User: The target is a Lactobacillus protein with a LysR-type helix-turn-helix domain, possibly shown here as just one domain.

Target: MNDPDIMLNYLETLLKESNFTRAAEHLYISQPYLTQLIKRVEKKLGTTIINRDKVPFTLTESGQIYYQYLEC

Starting nanobody: QVQLVESGGGSVQAGGSLRLSCAASGKTSSLRDMGWFRQAPGKEREGVAALLTSSGRTYYADSVKGRFTVSLDNAKNTVYLQMNSLKPEDTALYYCAAAREIVIGFEYQGLYDYWGQGTQVTVSA

Co-folded model of the target and the binder:
């Protein structure tokens, strides 16, 4: 189970960079790890949390609810 | 459906302080992010400070950290920018902005749905 503060930092960095490779670099993790982590969250929730079809990346409605959950 | 009205701009000598206000009206319950941008003549508009309305979490440009403070009065739907230790390079037209989504950082200004008309801040040496 991932620490909510760590997940918030990953999401924020990903949104700020709008690029999985740059975000992973800033976080000092591998890009495949970051991608798999997001996919696992989306599978567990049964919905996407990031719109990545265009730049900038944004949170989906479910993603914004998830983000607010992590802030609690 | 949201209107933003800035006030509090003016002229001040370097080292002085100003407080900007931005009153939001309309469908303000839809707003998730509110903040301040600025544009000096001949330069691109840049982010200054913003906050998330749900948690009060704040973000600042590096150039203003420690000098500027953004805050929200939920009862009045008003966001403030307290500007201390002002410098001539802070001279700009300051815009209030708001978004219906969570926005992290200032890289993508297009994510902000609503903008005020701006209030001028002039800092003389």
């Amino acid at each position: 189970m991932n620490d909510p503060d760590i997940m918030l930092n990953y999401l924020e960095t990903l949104l700020k960079e709008s690029n999985f490779t740059r975000a992973a670099e800033h976080l000092y993790i591998s890009q495949p790890y970051l991608t798999q982590l997001i996919k696992r969250v989306e599978k567990k929730l049964g919905t996407t949390i990031i719109n990545r079809d265009k730049v900038p990346f944004t949170l989906t409605e479910s993603g914004q609810i998830y983000y607010q959950y992590l802030e609690c | 459906q949201v209107q933003l009205v800035e006030s509090g701009g003016g002229s001040v000598q370097a080292g002085g302080s100003l407080r900007l206000s931005c009153a939001a009206s309309g469908k303000t319950s839809s707003l998730r992010d509110m903040g301040w941008f600025r544009q000096a003549p001949g330069k691109e508009r840049e982010g200054v400070a913003a906050l998330l309305t749900s948690s009060g979490r704040t973000y600042y440009a590096d150039s203003v950290k420690g000098r500027f403070t953004v805050s929200l009065d939920n009862a009045k739907n008003t966001v403030y920018l307290q500007m201390n230790s002002l410098k001539p390079e802070d001279t700009a037209l300051y815009y209030c902005a708001a978004a219906r989504e969570i926005v992290i950082g200032f890289e993508y200004q297009g994510l902000y749905d609503y903008w005020g008309q701006g209030t001028q801040v002039t800092v003389s040496a």

Where is the site?

Reply: It spans the target's helical residues E12, L15, K16, E61, Q64, Y67, Q68 and E71, and loop residues P56, T58 and L59. Numbering runs sequentially along each chain, without an antibody scheme. All structures and outcomes are computed, with each effect judged by comparing predicted interfaces. Each variant is compared with the running best, initially the starting nanobody.

User: What does R100G+I104L do?

Reply: In the binder's CDR3, R100 grazes target Q64, while I104 rests against target E12, L15 and Y67. The pair is predicted to be harmful. No reliable pose emerges, so contacts cannot explain the loss.

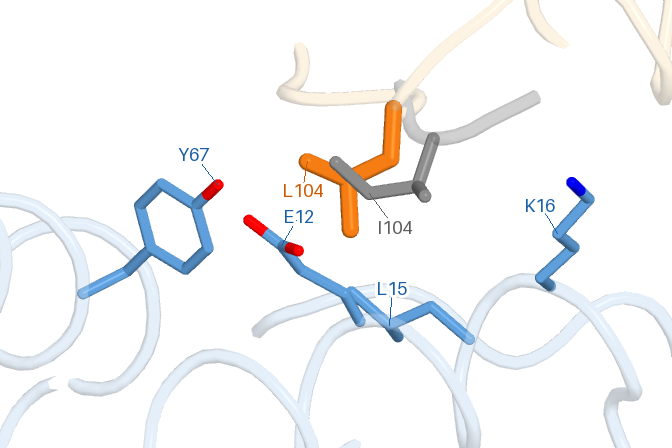
I104L beside target E12, L15, K16 and Y67, with the old side chain gray, the new one orange and target residues blue. The close-ups each come from a single predicted structure, whose polar contacts are dashed; the text counts only contacts that most of the models share.

User: And R32N+E101R?

Reply: R32 in CDR1 lies against target Q64, and E101 in CDR3 brushes target T58 and Q64. This variant is predicted to be harmless, leaving the running best unchanged. N32 hydrogen-bonds to target Q68 and R101 leans on T58, perhaps offsetting what is lost.

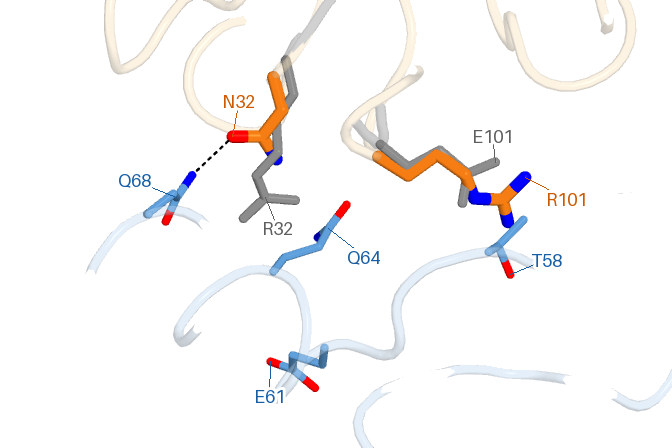
R32N+E101R with target T58, E61, Q64 and Q68.

User: What about S54G+I104L?

Reply: S54 in CDR2 hydrogen-bonds to target E71, and I104 meets target E12, L15 and Y67. The combination is predicted to be harmful, and its placement is uncertain. Glycine lacks serine's hydroxyl, which may contribute.

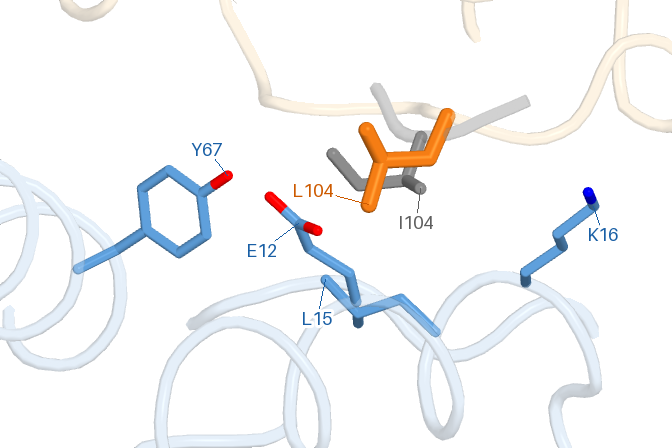
I104L near target E12, L15, K16 and Y67.

User: How does R32G+S55T fare?

Reply: R32 contacts target Q64, and S55 in CDR2 hydrogen-bonds to target E71. Changing both is predicted to be very harmful. With no dependable pose, losing arginine's reach and crowding the hydroxyl with a methyl group are only possible causes.

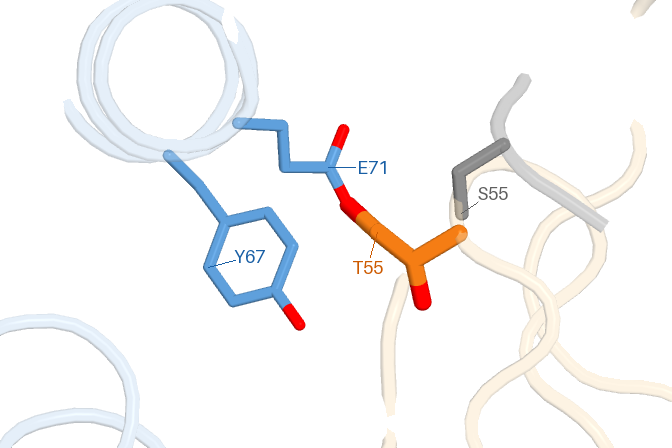
S55T with target Y67 and E71.

User: And R32A+S55Y?

Reply: The same contacts with target Q64 and E71 are involved. This substitution is predicted to be harmful, again without a settled pose. Tyrosine holds its hydroxyl much farther out than serine, possibly overshooting E71.

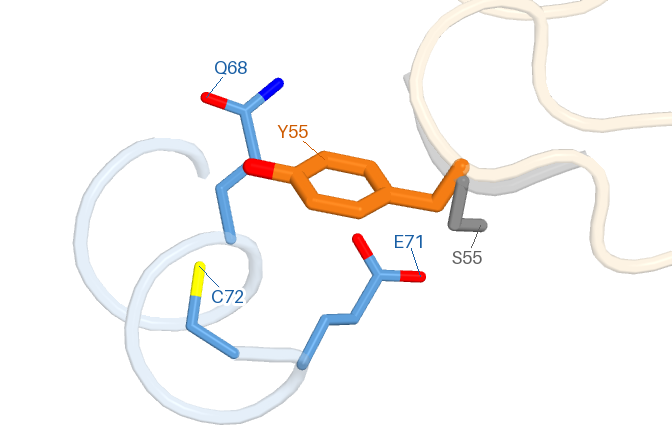
S55Y laid onto the earlier design's pose, with target Q68, E71 and C72.

User: What happens with Y108V+L111E?

Reply: Both sit in CDR3, Y108 against target V55 and P56, and L111 against target P56 and T58. The result is predicted to be very harmful. The pose is unresolved, but a smaller side chain and a new charge plausibly suit this largely nonpolar loop patch poorly.

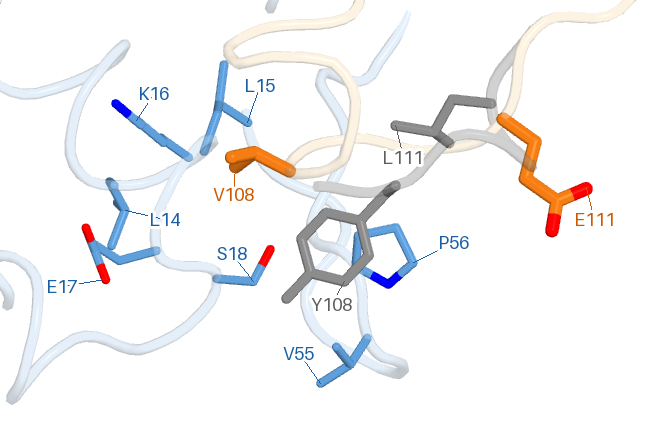
Y108V+L111E laid onto the earlier design's pose, near target L15, K16, V55 and P56.

User: And Y108F+L111T?

Reply: These residues cover target V55, P56 and T58. The variant is predicted to be harmful and has no trustworthy pose. The ring survives, so the cost may lie in tyrosine's lost hydroxyl or threonine's smaller, more polar surface.

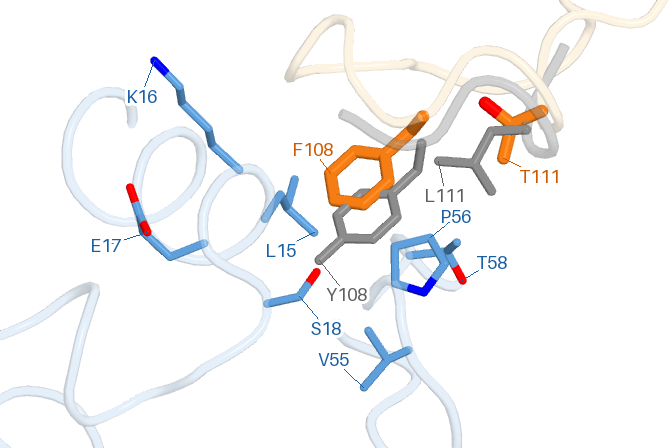
Y108F+L111T near target V55, P56 and T58.

User: What does R100G+E101L do?

Reply: R100 skims target Q64, and E101 lightly touches target T58 and Q64. Together the mutations are predicted to be very helpful, and this becomes the running best. G100 still grazes Q64, while L101 settles against T58. Leucine may suit threonine's methyl group, and glycine may let the loop adjust, though neither is tested alone.

Elsewhere in this design, binder R32 forms a salt bridge with target E61, binder S54 rests on target Q68, and binder Y59 loses its hydrogen bond to target E12.

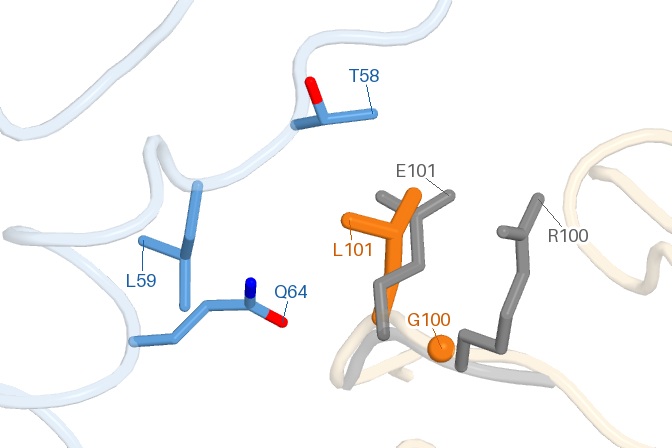
R100G+E101L with target T58, L59 and Q64.

User: From there, what about R57M+L111I?

Reply: R57 in CDR2 forms a salt bridge with target E12, and L111 touches target P56 and T58. This pair is predicted to be very harmful, with no clear pose. Methionine cannot pair charges with E12, and isoleucine's different branching may also matter.

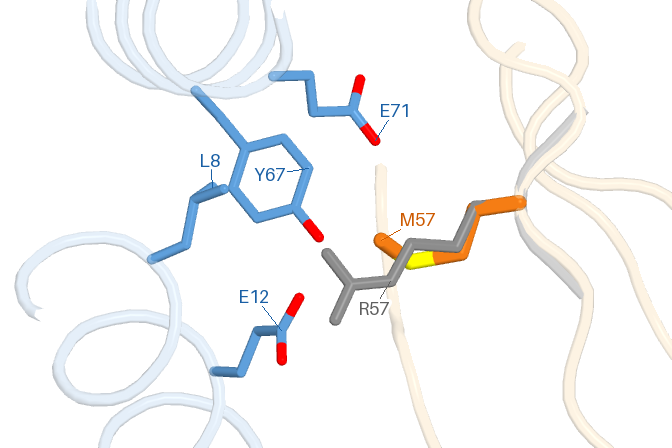
R57M laid onto the earlier design's pose, with target L8, E12, Y67 and E71.

User: How about S55Y+Y108M?

Reply: S55 bonds to target E71, and Y108 lies on target V55 and P56. Replacing them is predicted to be very harmful. The placement is unreliable, though losing a short hydrogen-bond donor and a flat ring could weaken both ends of the interface.

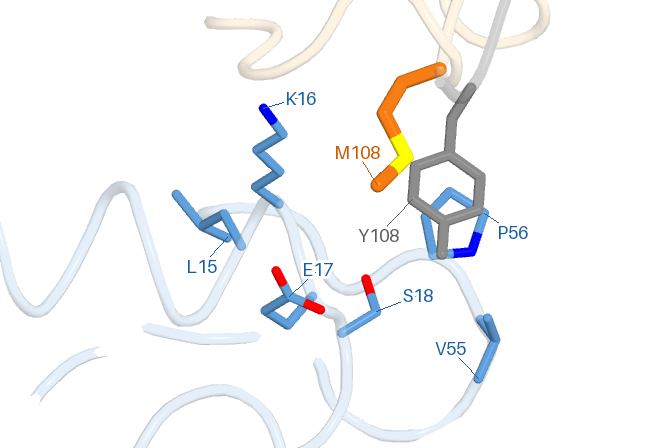
Y108M near target L15, K16, V55 and P56.

User: And I104G+Y108I?

Reply: I104 contacts target E12, L15 and Y67, while Y108 covers target V55 and P56. The variant is predicted to be very harmful. No firm pose results, but glycine probably leaves a gap, and isoleucine offers no ring to lie against proline.

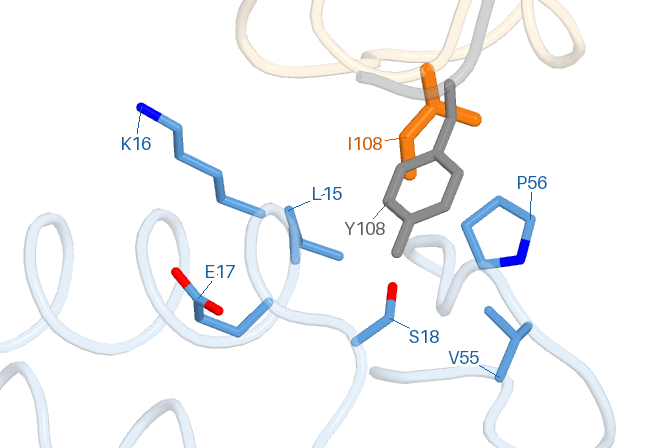
Y108I laid onto the earlier design's pose, near target L15, K16, V55 and P56.

User: What comes of R32Y+L52V?

Reply: R32 pairs with target E61 and touches Q64, while L52 in CDR2 rests on target Y67. These mutations are predicted to be very harmful. Y32 lies against target Q64 and Q68 without the salt bridge, and V52 only brushes target E71. Valine seems too short to reach Y67, and either loss could matter.

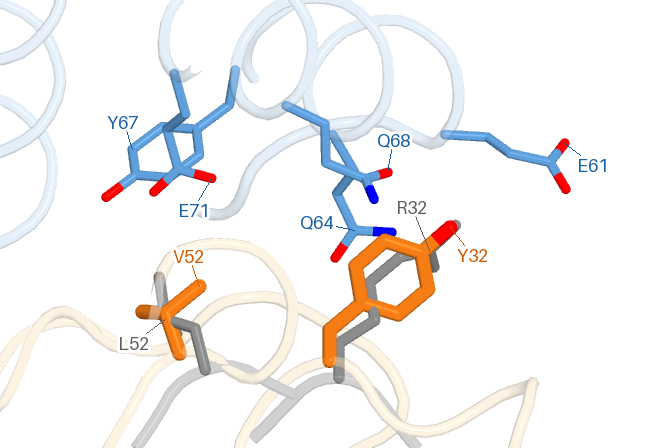
R32Y+L52V with target E61, Q64, Y67, Q68 and E71.

User: And Y59N+Y108I?

Reply: Y59 in CDR2 now has no consistent target contact, while Y108 meets target V55 and P56. The combination is predicted to be very harmful, and its pose is doubtful. Losing the ring at 108 is a recurring suspect, although Y59 might support the binder's own loops.

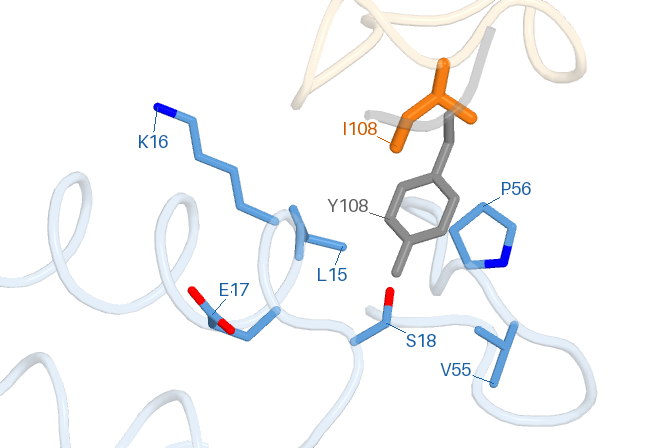
Y108I near target L15, K16, V55 and P56.

User: What about R32S+R57K?

Reply: R32 bridges to target E61 and contacts Q64, and R57 bridges to target E12. The double change is predicted to be very harmful. K57 keeps its salt bridge, but S32 loses E61 and only skims Q64, while binder S54 leaves target Q68. That points toward position 32, without clearing lysine.

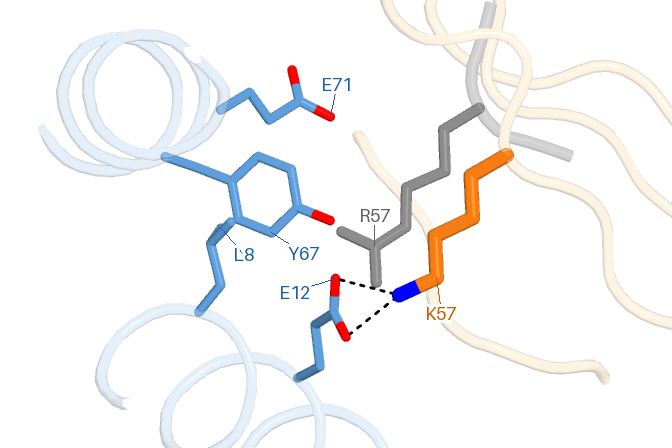
R57K with target L8, E12, Y67 and E71.

User: How does S54G+I104H do?

Reply: S54 rests on target Q68, and I104 on target E12, L15 and Y67. This variant is predicted to be very harmful. G54 makes no steady contact, and H104 keeps only E12. Binder E107 gains target K16, but binder R32 and L101 slip off target Q64 and T58. A polar ring may fit poorly between L15 and Y67.

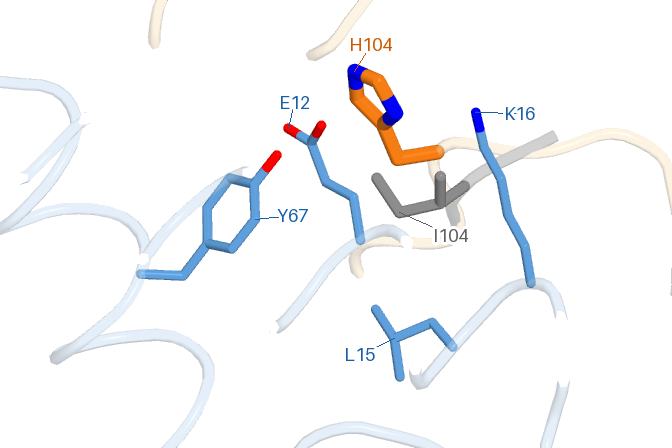
I104H with target E12, L15, K16 and Y67.

User: And D33S+I104L?

Reply: D33 in CDR1 has no stable target contact, and I104 touches target E12, L15 and Y67. The pair is predicted to be very helpful and becomes the running best. S33 makes no steady contact either, but L104 adds target K16 to isoleucine's contacts, and binder I102 gains target Q68. Leucine's shape may fit better here, or removing aspartate's charge may help indirectly. Since I104L also appears in losing variants, any benefit seems to depend on the accompanying residues.

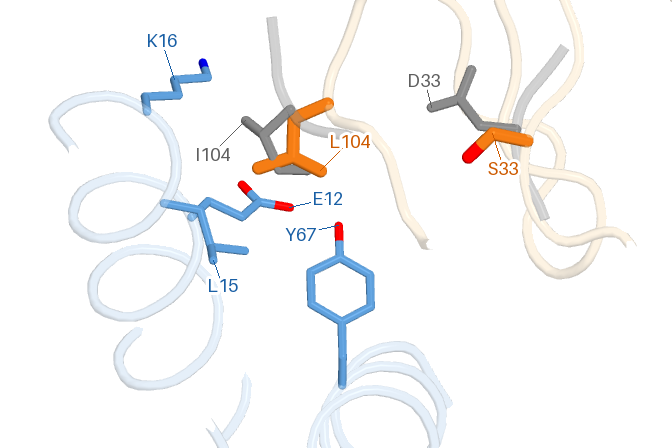
D33S+I104L with target E12, L15, K16 and Y67.

User: Which design is best overall?

Reply: The one carrying D33S+R100G+E101L+I104L, which has a confidently modelled interface and is predicted to be far better than the start.

Its sequence: QVQLVESGGGSVQAGGSLRLSCAASGKTSSLRSMGWFRQAPGKEREGVAALLTSSGRTYYADSVKGRFTVSLDNAKNTVYLQMNSLKPEDTALYYCAAAGLIVLGFEYQGLYDYWGQGTQVTVSA

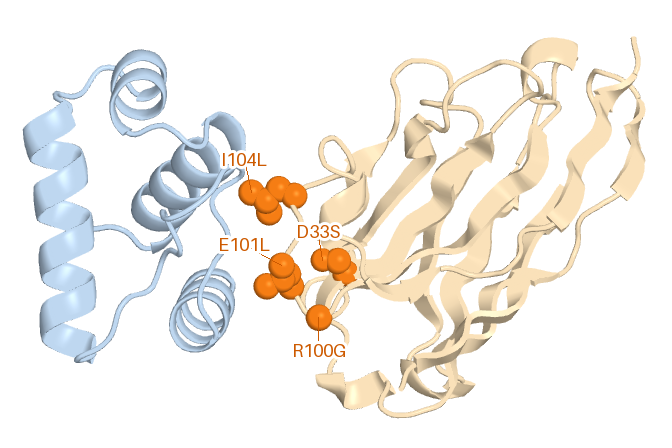
The final complex, with the target pale blue, the binder pale orange and side chains that differ from the start as orange spheres.

User: What does this target want from a binder?

Reply: The predictions favor a nonpolar CDR3 flanked by polar contacts. Binder L104 fills the patch around target L15 and Y67, and binder L52 also meets Y67. Binder I102, never varied, lies against target L59, Q64, Y67 and Q68, with a backbone hydrogen bond to Q64. Binder L101, Y108 and L111 cover the target loop at P56 and T58.

Around these, the predictions favor binder arginines at 32 and 57 for target E61 and E12, and serines at 54 and 55 to hydrogen-bond with target E71, with S54 also reaching Q68. They disfavor glycine or histidine at 104, bulk at 55, shortening 52, removing the positive charge opposite E12 or E61 once those bridges form, and replacing Y108 or L111. Because the mutations come in pairs, each single-position preference remains an inference.